# Antibody Fv designs against ribosomal protein bS18

The target was the bacterial small ribosomal subunit protein bS18: MNKKSGRDSGLAMPKRRKSDPLVAAKIEFVDYKDVNLLRKFLSESGKILPARITGTSRTNQRMITKAIKRARAIGLLPFSGNS

The starting Fv, numbered sequentially along its heavy (H:) and light (L:) chains: VH: QVQLVQSGAEVKKPGSSVKVSCKASGGSISNLVISWVRQAPGQGLEWMGWILPALGQANYAQKFQGRVIITADESSNTAYMELNSLKSEDTAVYYCAKINLESDSDDDDDWVFIFDIWGQGTMVTVSS VL: DIVLTQTPLSLPVSLGDQASISCRSSQSLVSSNGINFLHWYLQKPGQSPKLLIYKGSTRASGVPDRFSGSGSGTDFTLKISRVEAEDLGVYFCSQDTRDHPITFGAGTKLELK

Structure prediction before any mutation:
């Protein structure tokens, strides 16, 4: 968070802003076989979490969604009860 | 099914901090979206923020940005809310609640966030 | 922020009465697909809130069919066809419209006259 944003609280706490978890982890390609990574983007019922919750960019959200759907198709991840 | 159990009531002085815990049972907290909501006496409900423990990032309502820290410890299956620089107007019952995500379509714009499981609440009284 | 205005703030009833509670939003809560981001909770005395109705009209699991929700966009109504003692408490509407913080109405206290 830069100093000019005007979102700085003034409480000398670390800046808290939503960031893309894939960018933070320096992941440019999502491997659909990496179930430990993909599972972090699923709700308790197995639904793909929306970017509003995860902070994932639009591009990375599409990549995560595609990887999860592929993993489901070959049995690596469960389908949700409501999807 | 998941149950959420919160730490006990606290009495605090202005300027101090409080840290309320919210322990999950009946399931792992890792993929739950845990939100914090408060209710001042005789007042309505006020959303403070949420955390997804699996990703470790919290999201805060702008009103509380900079004063609240929401964290989670997957090993103890517990979420926490810490509120700093307490004032008398922070006197409230603080709830943790699980967000359940519902959608009738594949459109990202149609997700609804509902609070389906609530902790019992933690009374925090700030008095001089 | 989206303001939810509930009326009335206090609703005295006798058991067996019909009850009607209104929630009006400062902005539309309906998506282009017809999904209403408006939900209803009941908080019984000394208890945590409990979900009753979501998406304007869908009853949560275990909620009796005497509870119904209606409305779309900016005007929403919760109705109880025959009030029972277990229905007493404070009713809150809530919204989670995309790109806005979650907000709640001030509540409607359903109480015996």
């Amino acid at each position: 968070m830069n100093k000019k944003s005007g979102r700085d609280s003034g409480l000398a706490m670390p800046k808290r802003r939503k960031s893309d978890p894939l960018v933070a982890a320096k992941i440019e390609f999502v491997d659909y076989k990496d179930v430990n990574l993909l599972r972090k983007f699923l709700s308790e019922s197995g639904k793909i979490l929306p970017a509003r919750i995860t902070g994932t960019s639009r591009t990375n959200q599409r990549m995560i969604t595609k990887a999860i759907k592929r993993a489901r198709a070959i049995g690596l991840l469960p389908f949700s009860g409501n999807s | 099914q998941v149950q959420l159990v919160q730490s006990g009531a606290e009495v605090k002085k202005p300027g101090s901090s409080v840290k309320v815990s919210c322990k999950a049972s009946g399931g792992s907290i890792s993929n739950l979206v845990i939100s914090w909501v408060r209710q001042a006496p005789g007042q309505g409900l006020e959303w403070m923020g949420w955390i997804l423990p699996a990703l470790g990032q919290a999201n805060y309502a702008q009103k509380f940005q900079g004063r609240v820290i929401i964290t989670a410890d997957e090993s103890s299956n517990t979420a926490y809310m810490e509120l700093n620089s307490l004032k008398s107007e922070d006197t409230a019952v603080y709830y943790c609640a699980k967000i359940n995500l519902e959608s009738d379509s594949d459109d990202d714009d149609d997700w609804v966030f509902i609070f389906d499981i609530w902790g019992q609440g933690t009374m925090v009284t700030v008095s001089s | 922020d989206i303001v939810l205005t509930q009326t009335p703030l206090s609703l005295p009833v006798s058991l067996g009465d019909q009850a009607s509670i209104s929630c009006r939003s400062s902005q539309s809560l309906v998506s282009s697909n017809g999904i209403n981001f408006l939900h209803w909770y009941l908080q019984k005395p000394g208890q945590s809130p409990k979900l009753l109705i979501y998406k304007g009209s869908t009853r949560a699991s275990g909620v009796p069919d005497r509870f119904s929700g209606s409305g779309s966009g900016t005007d929403f109504t919760l109705k109880i066809s025959r009030v029972e003692a277990e229905d007493l408490g404070v009713y809150f509407c809530s919204q989670d419209t995309r790109d806005h913080p979650i907000t709640f109405g001030a509540g409607t206290k359903l109480e015996l006259k």

All structures and binding outcomes described here were computed, and none was measured.

1. The first candidate paired H:N31H in CDR-H1 with H:W50M in CDR-H2 and was predicted to bind worse than the starting design. H:Asn31 had hydrogen-bonded to the backbone of the target's Arg39 and Leu42, whereas histidine packed against Arg39 and kept only the bond to that residue. H:Met50 lay against the target's Ile53, as the tryptophan had. The pose shifted, and L:Arg98 came near the like-charged target Arg52. Either the lost bond or this repulsion may have contributed.

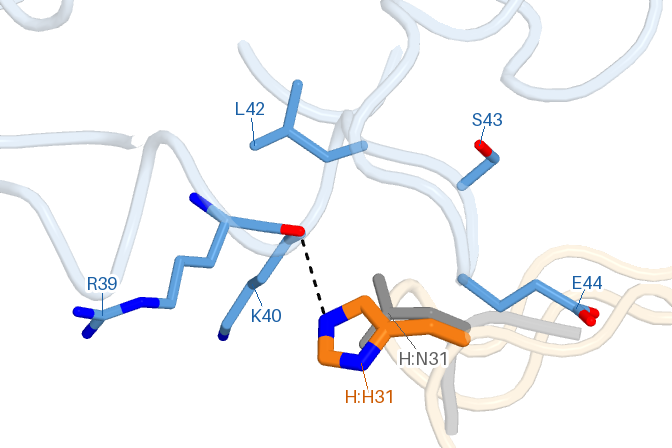
H:N31H beside the target's Arg39, Leu42 and Glu44, with the old side chain gray, the new one orange and target residues blue. These views use one predicted model apiece and draw its polar contacts as dashes; the discussion ignores those that don't recur across predictions.

2. With H:F113Y in CDR-H3, computed binding stayed about level. The phenylalanine had rested on the target's Pro50, Arg52 and Ile53. Tyrosine added a hydrogen bond to Arg52 but gave up Pro50, perhaps an even trade.

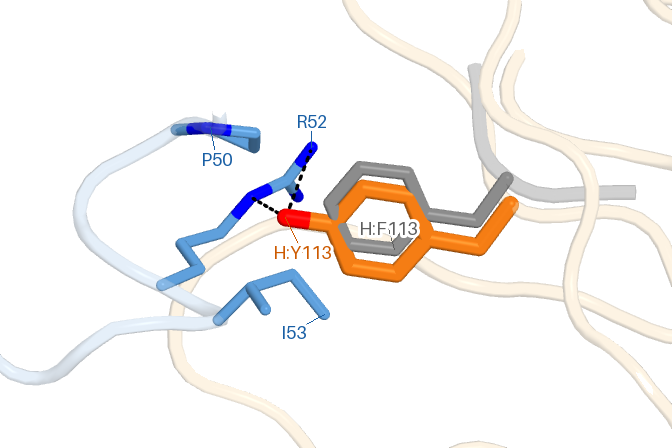
H:F113Y with the target's Pro50, Arg52 and Ile53.

3. H:L101F, also in CDR-H3, ranked about the same as the starting design. Leucine had only grazed the target's Ser43, Lys47, Leu49, Pro50 and Ile53. Phenylalanine packed against Leu49 and Ile53 and made a backbone hydrogen bond to Lys47, but the closer fit brought no evident benefit.

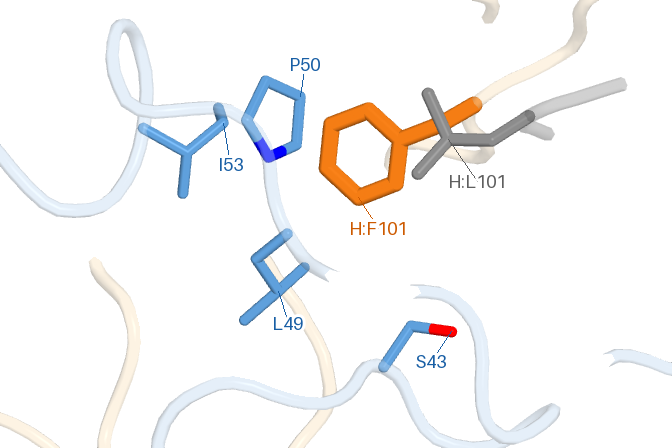
H:L101F with the target's Ser43, Leu49, Pro50 and Ile53.

4. Combining H:K98N in CDR-H3 with L:H100Y in CDR-L3 gave a candidate expected to be a far weaker binder. It could not be placed reliably on the target. H:Lys98 had formed a salt bridge with the target's Glu44, while L:His100 had no lasting contact. Losing the charge pair was the likelier cause, though the edits were not tested separately.

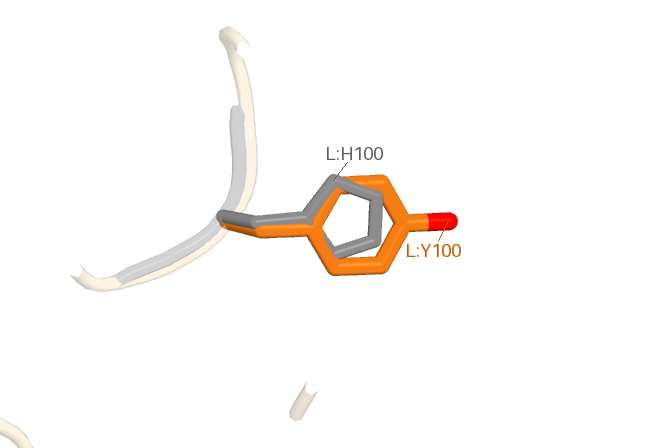
L:H100Y laid onto the earlier design's pose, with no target residue near enough to draw.

5. H:N31Y, H:L55M in CDR-H2 and L:D96E in CDR-L3 together were predicted to diminish binding. Methionine preserved leucine's packing on the target's Pro21, Lys40, Phe41 and Thr54, and glutamate preserved aspartate's salt bridge and backbone hydrogen bond to Arg52. H:Tyr31, however, lost asparagine's hydrogen bonds and merely brushed the surface. H:Leu32, H:Leu52 and H:Ala54 also lost packing contacts. Suspicion fell mainly on H:Tyr31, whose ring may have been too bulky there.

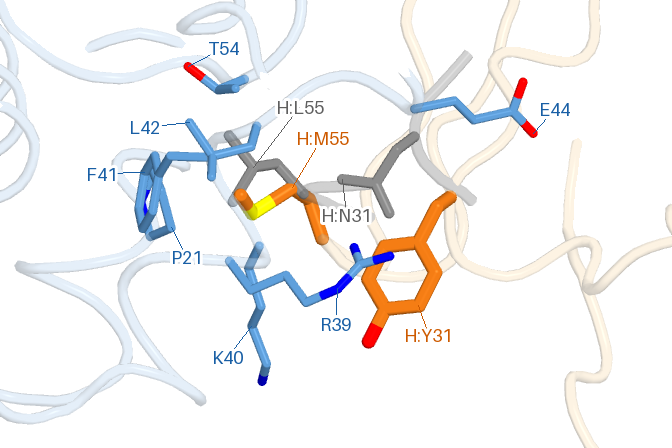
H:L55M and H:N31Y with the target's Pro21, Arg39, Lys40, Phe41, Glu44 and Thr54.

6. For the adjacent CDR-H1 edits H:N31F and H:L32F, computed binding went down. Both rings packed against the target's Glu44, as H:Leu32 had before. Phenylalanine has no side-chain donor to replace asparagine's bonds to the Arg39 and Leu42 backbone, and nonpolar contact with an acidic residue was probably poor compensation.

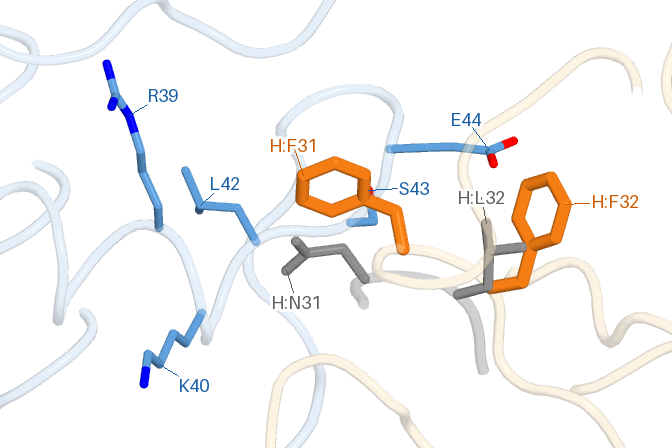
H:N31F and H:L32F with the target's Arg39, Leu42, Ser43 and Glu44.

7. A candidate carrying H:N31S, H:L52F in CDR-H2 and L:D96G ranked worse. H:Ser31 and L:Gly96 made no steady contacts, so the bonds to the target's Arg39, Leu42 and Arg52 disappeared. H:Phe52 kept leucine's contact with Leu49 but not with Ile53. In the shifted pose, H:Trp111 gained packing while H:Leu32, H:Val33 and H:Phe113 lost some, and L:Arg98 approached Arg52. The missing polar anchors offered a plausible explanation.

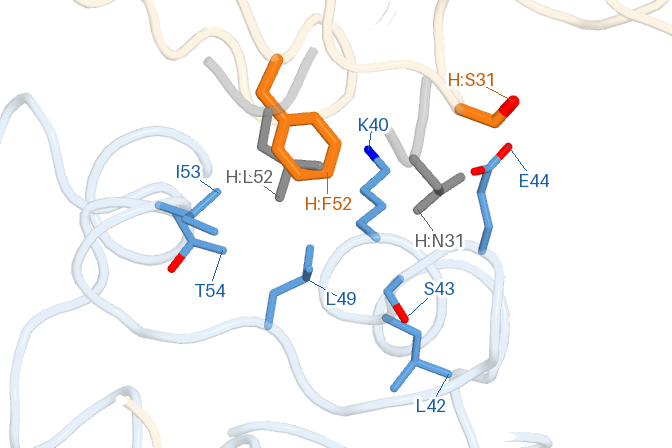
H:L52F and H:N31S with the target's Lys40, Leu42, Glu44, Leu49 and Ile53.

8. H:N31A, joined by H:L55D and H:N59S in CDR-H2, was predicted to bind far worse. No dependable pose emerged. H:Asn59 had hardly touched the target's Arg52, but the other edits removed asparagine's hydrogen-bonding amide and put a charge where leucine had nestled against Pro21 and Phe41. Burying a carboxylate is generally costly and may have compounded the loss.

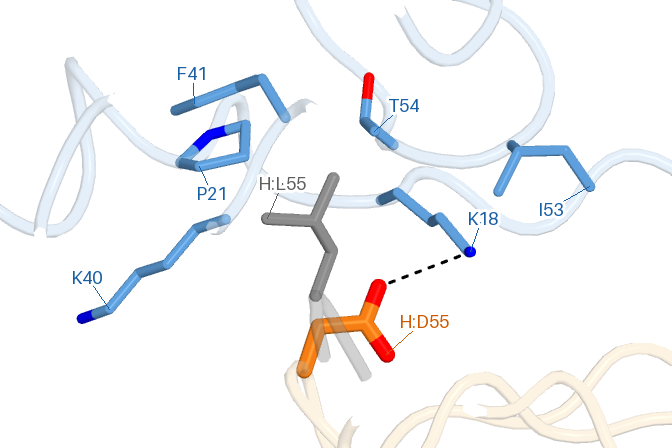
H:L55D with the target's Pro21, Lys40, Phe41 and Thr54.

9. L:T97V in CDR-L3 left predicted binding essentially unchanged. Threonine and the similarly shaped valine each only skimmed the target's Arg52, suggesting that the hydroxyl mattered little. The starting design remained the running best.

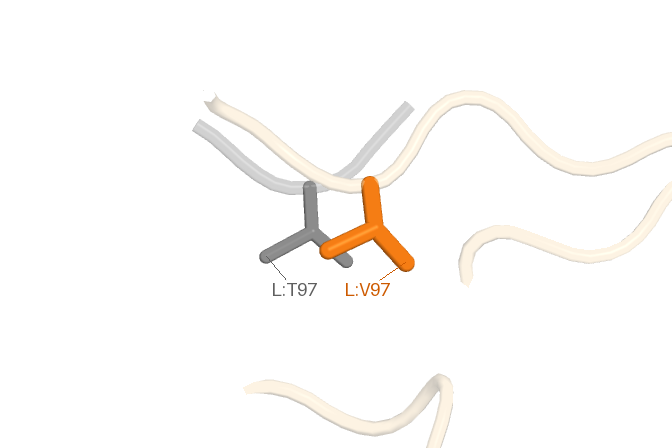
L:T97V, with no target residue close enough to be shown.

10. H:W111T in CDR-H3 was predicted to boost binding and became the running best. Tryptophan had packed on the target's loop residues Lys47, Ile48 and Pro50. Threonine made only glancing contact with Arg52, while H:Asp108 now packed against Pro50. Removing the large ring may have let this acidic CDR settle more comfortably against the basic target.

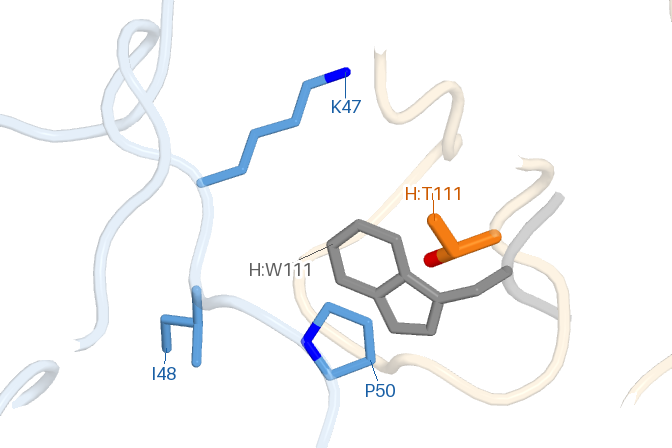
H:W111T with the target's Lys47, Ile48 and Pro50.

11. When H:V33F in CDR-H1, H:L55D and H:F113E were added, computed binding went down sharply. The candidate had no trustworthy pose. H:Val33 and H:Phe113 had both packed on the target's Ile53, so the edits may have crowded that residue and set a charge beside it. Aspartate again replaced the leucine facing Pro21 and Phe41. The blame could not be apportioned.

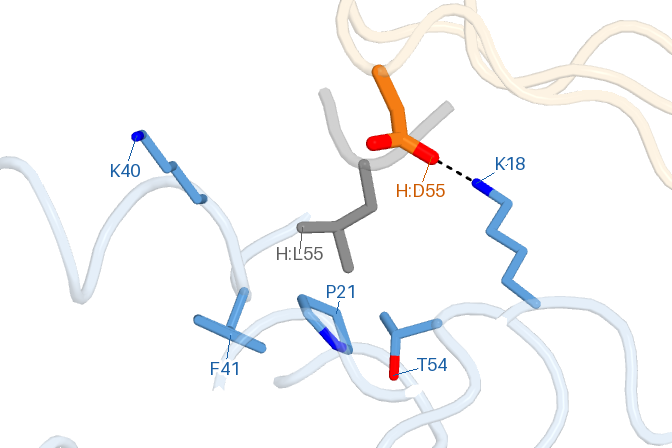
H:L55D with the target's Lys18, Pro21, Lys40, Phe41 and Thr54.

12. H:S105D in CDR-H3 ranked level with the running best and was not kept. Neither residue held a steady target contact, and H:Asp108 lost its packing on the target's Pro50. Extra negative charge without a partner apparently offered little.

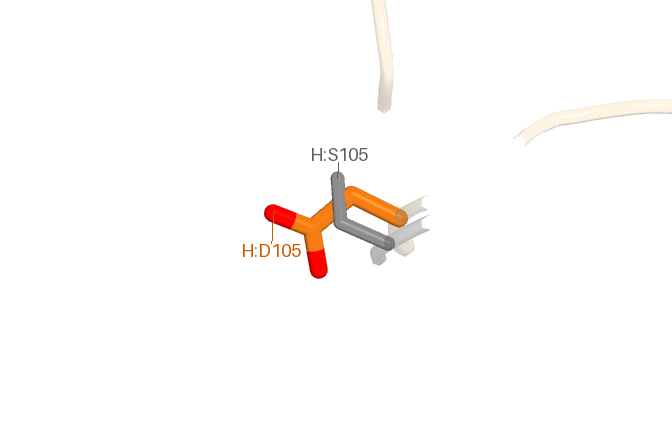
H:S105D, with no target residue within drawing range.

13. The candidate with H:L52Y and the CDR-L3 edit L:R98P was expected to be a stronger binder, and both edits were carried forward. Tyrosine retained leucine's packing on the target's Leu49 and Ile53, added Lys40, and hydrogen-bonded to the backbone of Lys40 and Leu42. H:Gln57 gained packing and a hydrogen bond at Thr54. L:Pro98, like the arginine before it, scarcely touched Arg52. The tyrosine hydroxyl, absent from the earlier phenylalanine, was a likely contributor, but removing a positive charge near Arg52 may also have helped.

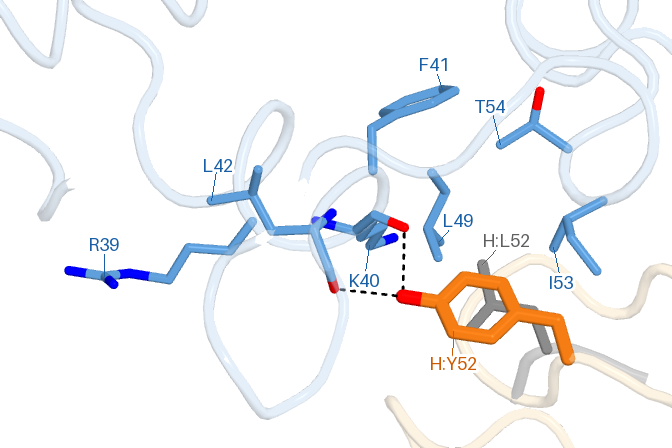
H:L52Y with the target's Lys40, Leu42, Leu49 and Ile53.

14. H:S30R in CDR-H1, H:G56D in CDR-H2 and H:F113L together ranked better and formed the new running best. H:Leu113 kept phenylalanine's packing on the target's Arg52 and Ile53 but left Pro50, and L:Pro98 now packed on Arg52. H:Asp56, like glycine, had no steady contact. H:Arg30, replacing an unengaged serine, sat near the like-charged target Lys40. These contacts did not clearly explain the gain.

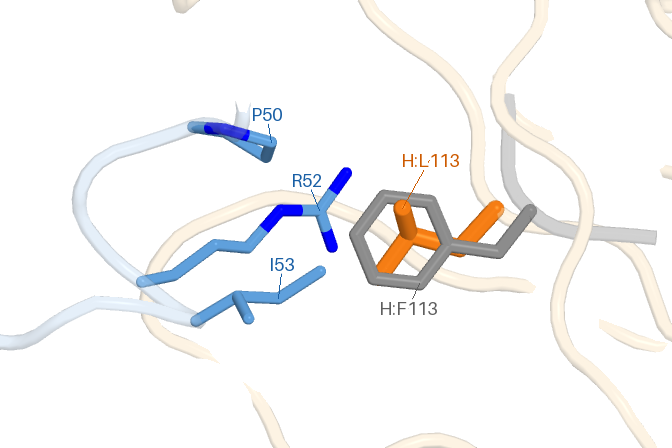
H:F113L with the target's Pro50, Arg52 and Ile53.

15. With H:A58Y in CDR-H2, predicted binding held about steady, and the edit was dropped. Alanine had made no stable contact, whereas tyrosine packed on the target's Lys15 and Lys18. The pose shifted, however, and H:Asn31 lost its bonds to Arg39 and Leu42, possibly cancelling the benefit.

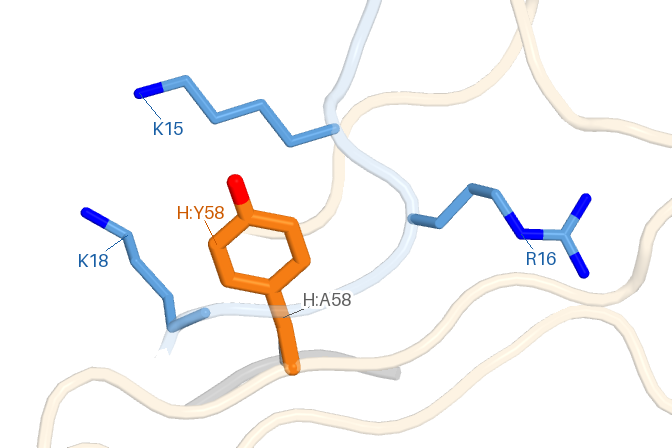
H:A58Y with the target's Lys15, Arg16 and Lys18.

The best design overall was candidate 14, carrying H:S30R, H:L52Y, H:G56D, H:W111T, H:F113L and L:R98P. It had a confidently modelled interface and was predicted to bind far better than the start.

Its sequence was: VH: QVQLVQSGAEVKKPGSSVKVSCKASGGSIRNLVISWVRQAPGQGLEWMGWIYPALDQANYAQKFQGRVIITADESSNTAYMELNSLKSEDTAVYYCAKINLESDSDDDDDTVLIFDIWGQGTMVTVSS VL: DIVLTQTPLSLPVSLGDQASISCRSSQSLVSSNGINFLHWYLQKPGQSPKLLIYKGSTRASGVPDRFSGSGSGTDFTLKISRVEAEDLGVYFCSQDTPDHPITFGAGTKLELK

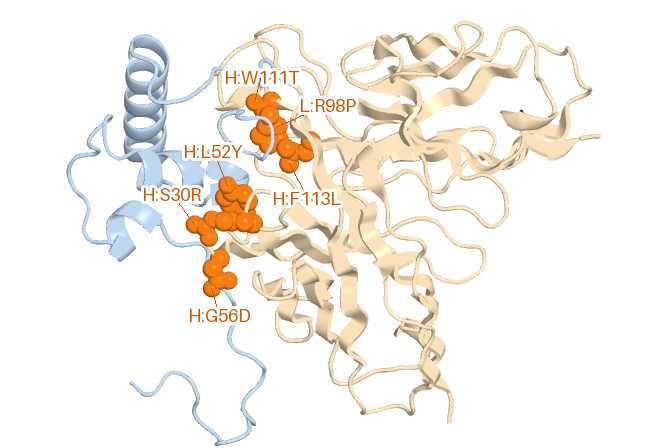
The final complex, with the target pale blue, the binder pale orange and side chains that differ from the start as orange spheres.

The predictions favored hydrogen bonds from H:Asn31 and H:Tyr52 to the target's backbone at Arg39, Lys40 and Leu42. They favored nonpolar side chains around the target's Ile53, supplied by H:Val33, H:Trp50, H:Tyr52 and H:Leu113, with H:Leu55 against Pro21 and Phe41. Charges were best placed opposite partners: H:Lys98 with Glu44, L:Asp96 with Arg52 and, in the final model, H:Asp106 with Lys69 and Arg72. Small threonine was preferred to tryptophan at H:111, the only gain traced to a single edit.

Judging from combined edits, the changes to avoid were replacing H:Asn31, removing the charge of H:Lys98 or L:Asp96, and putting acidic residues at the packing positions H:55 and H:113. Adding a contact did not by itself improve predicted binding, particularly when an existing one was given up.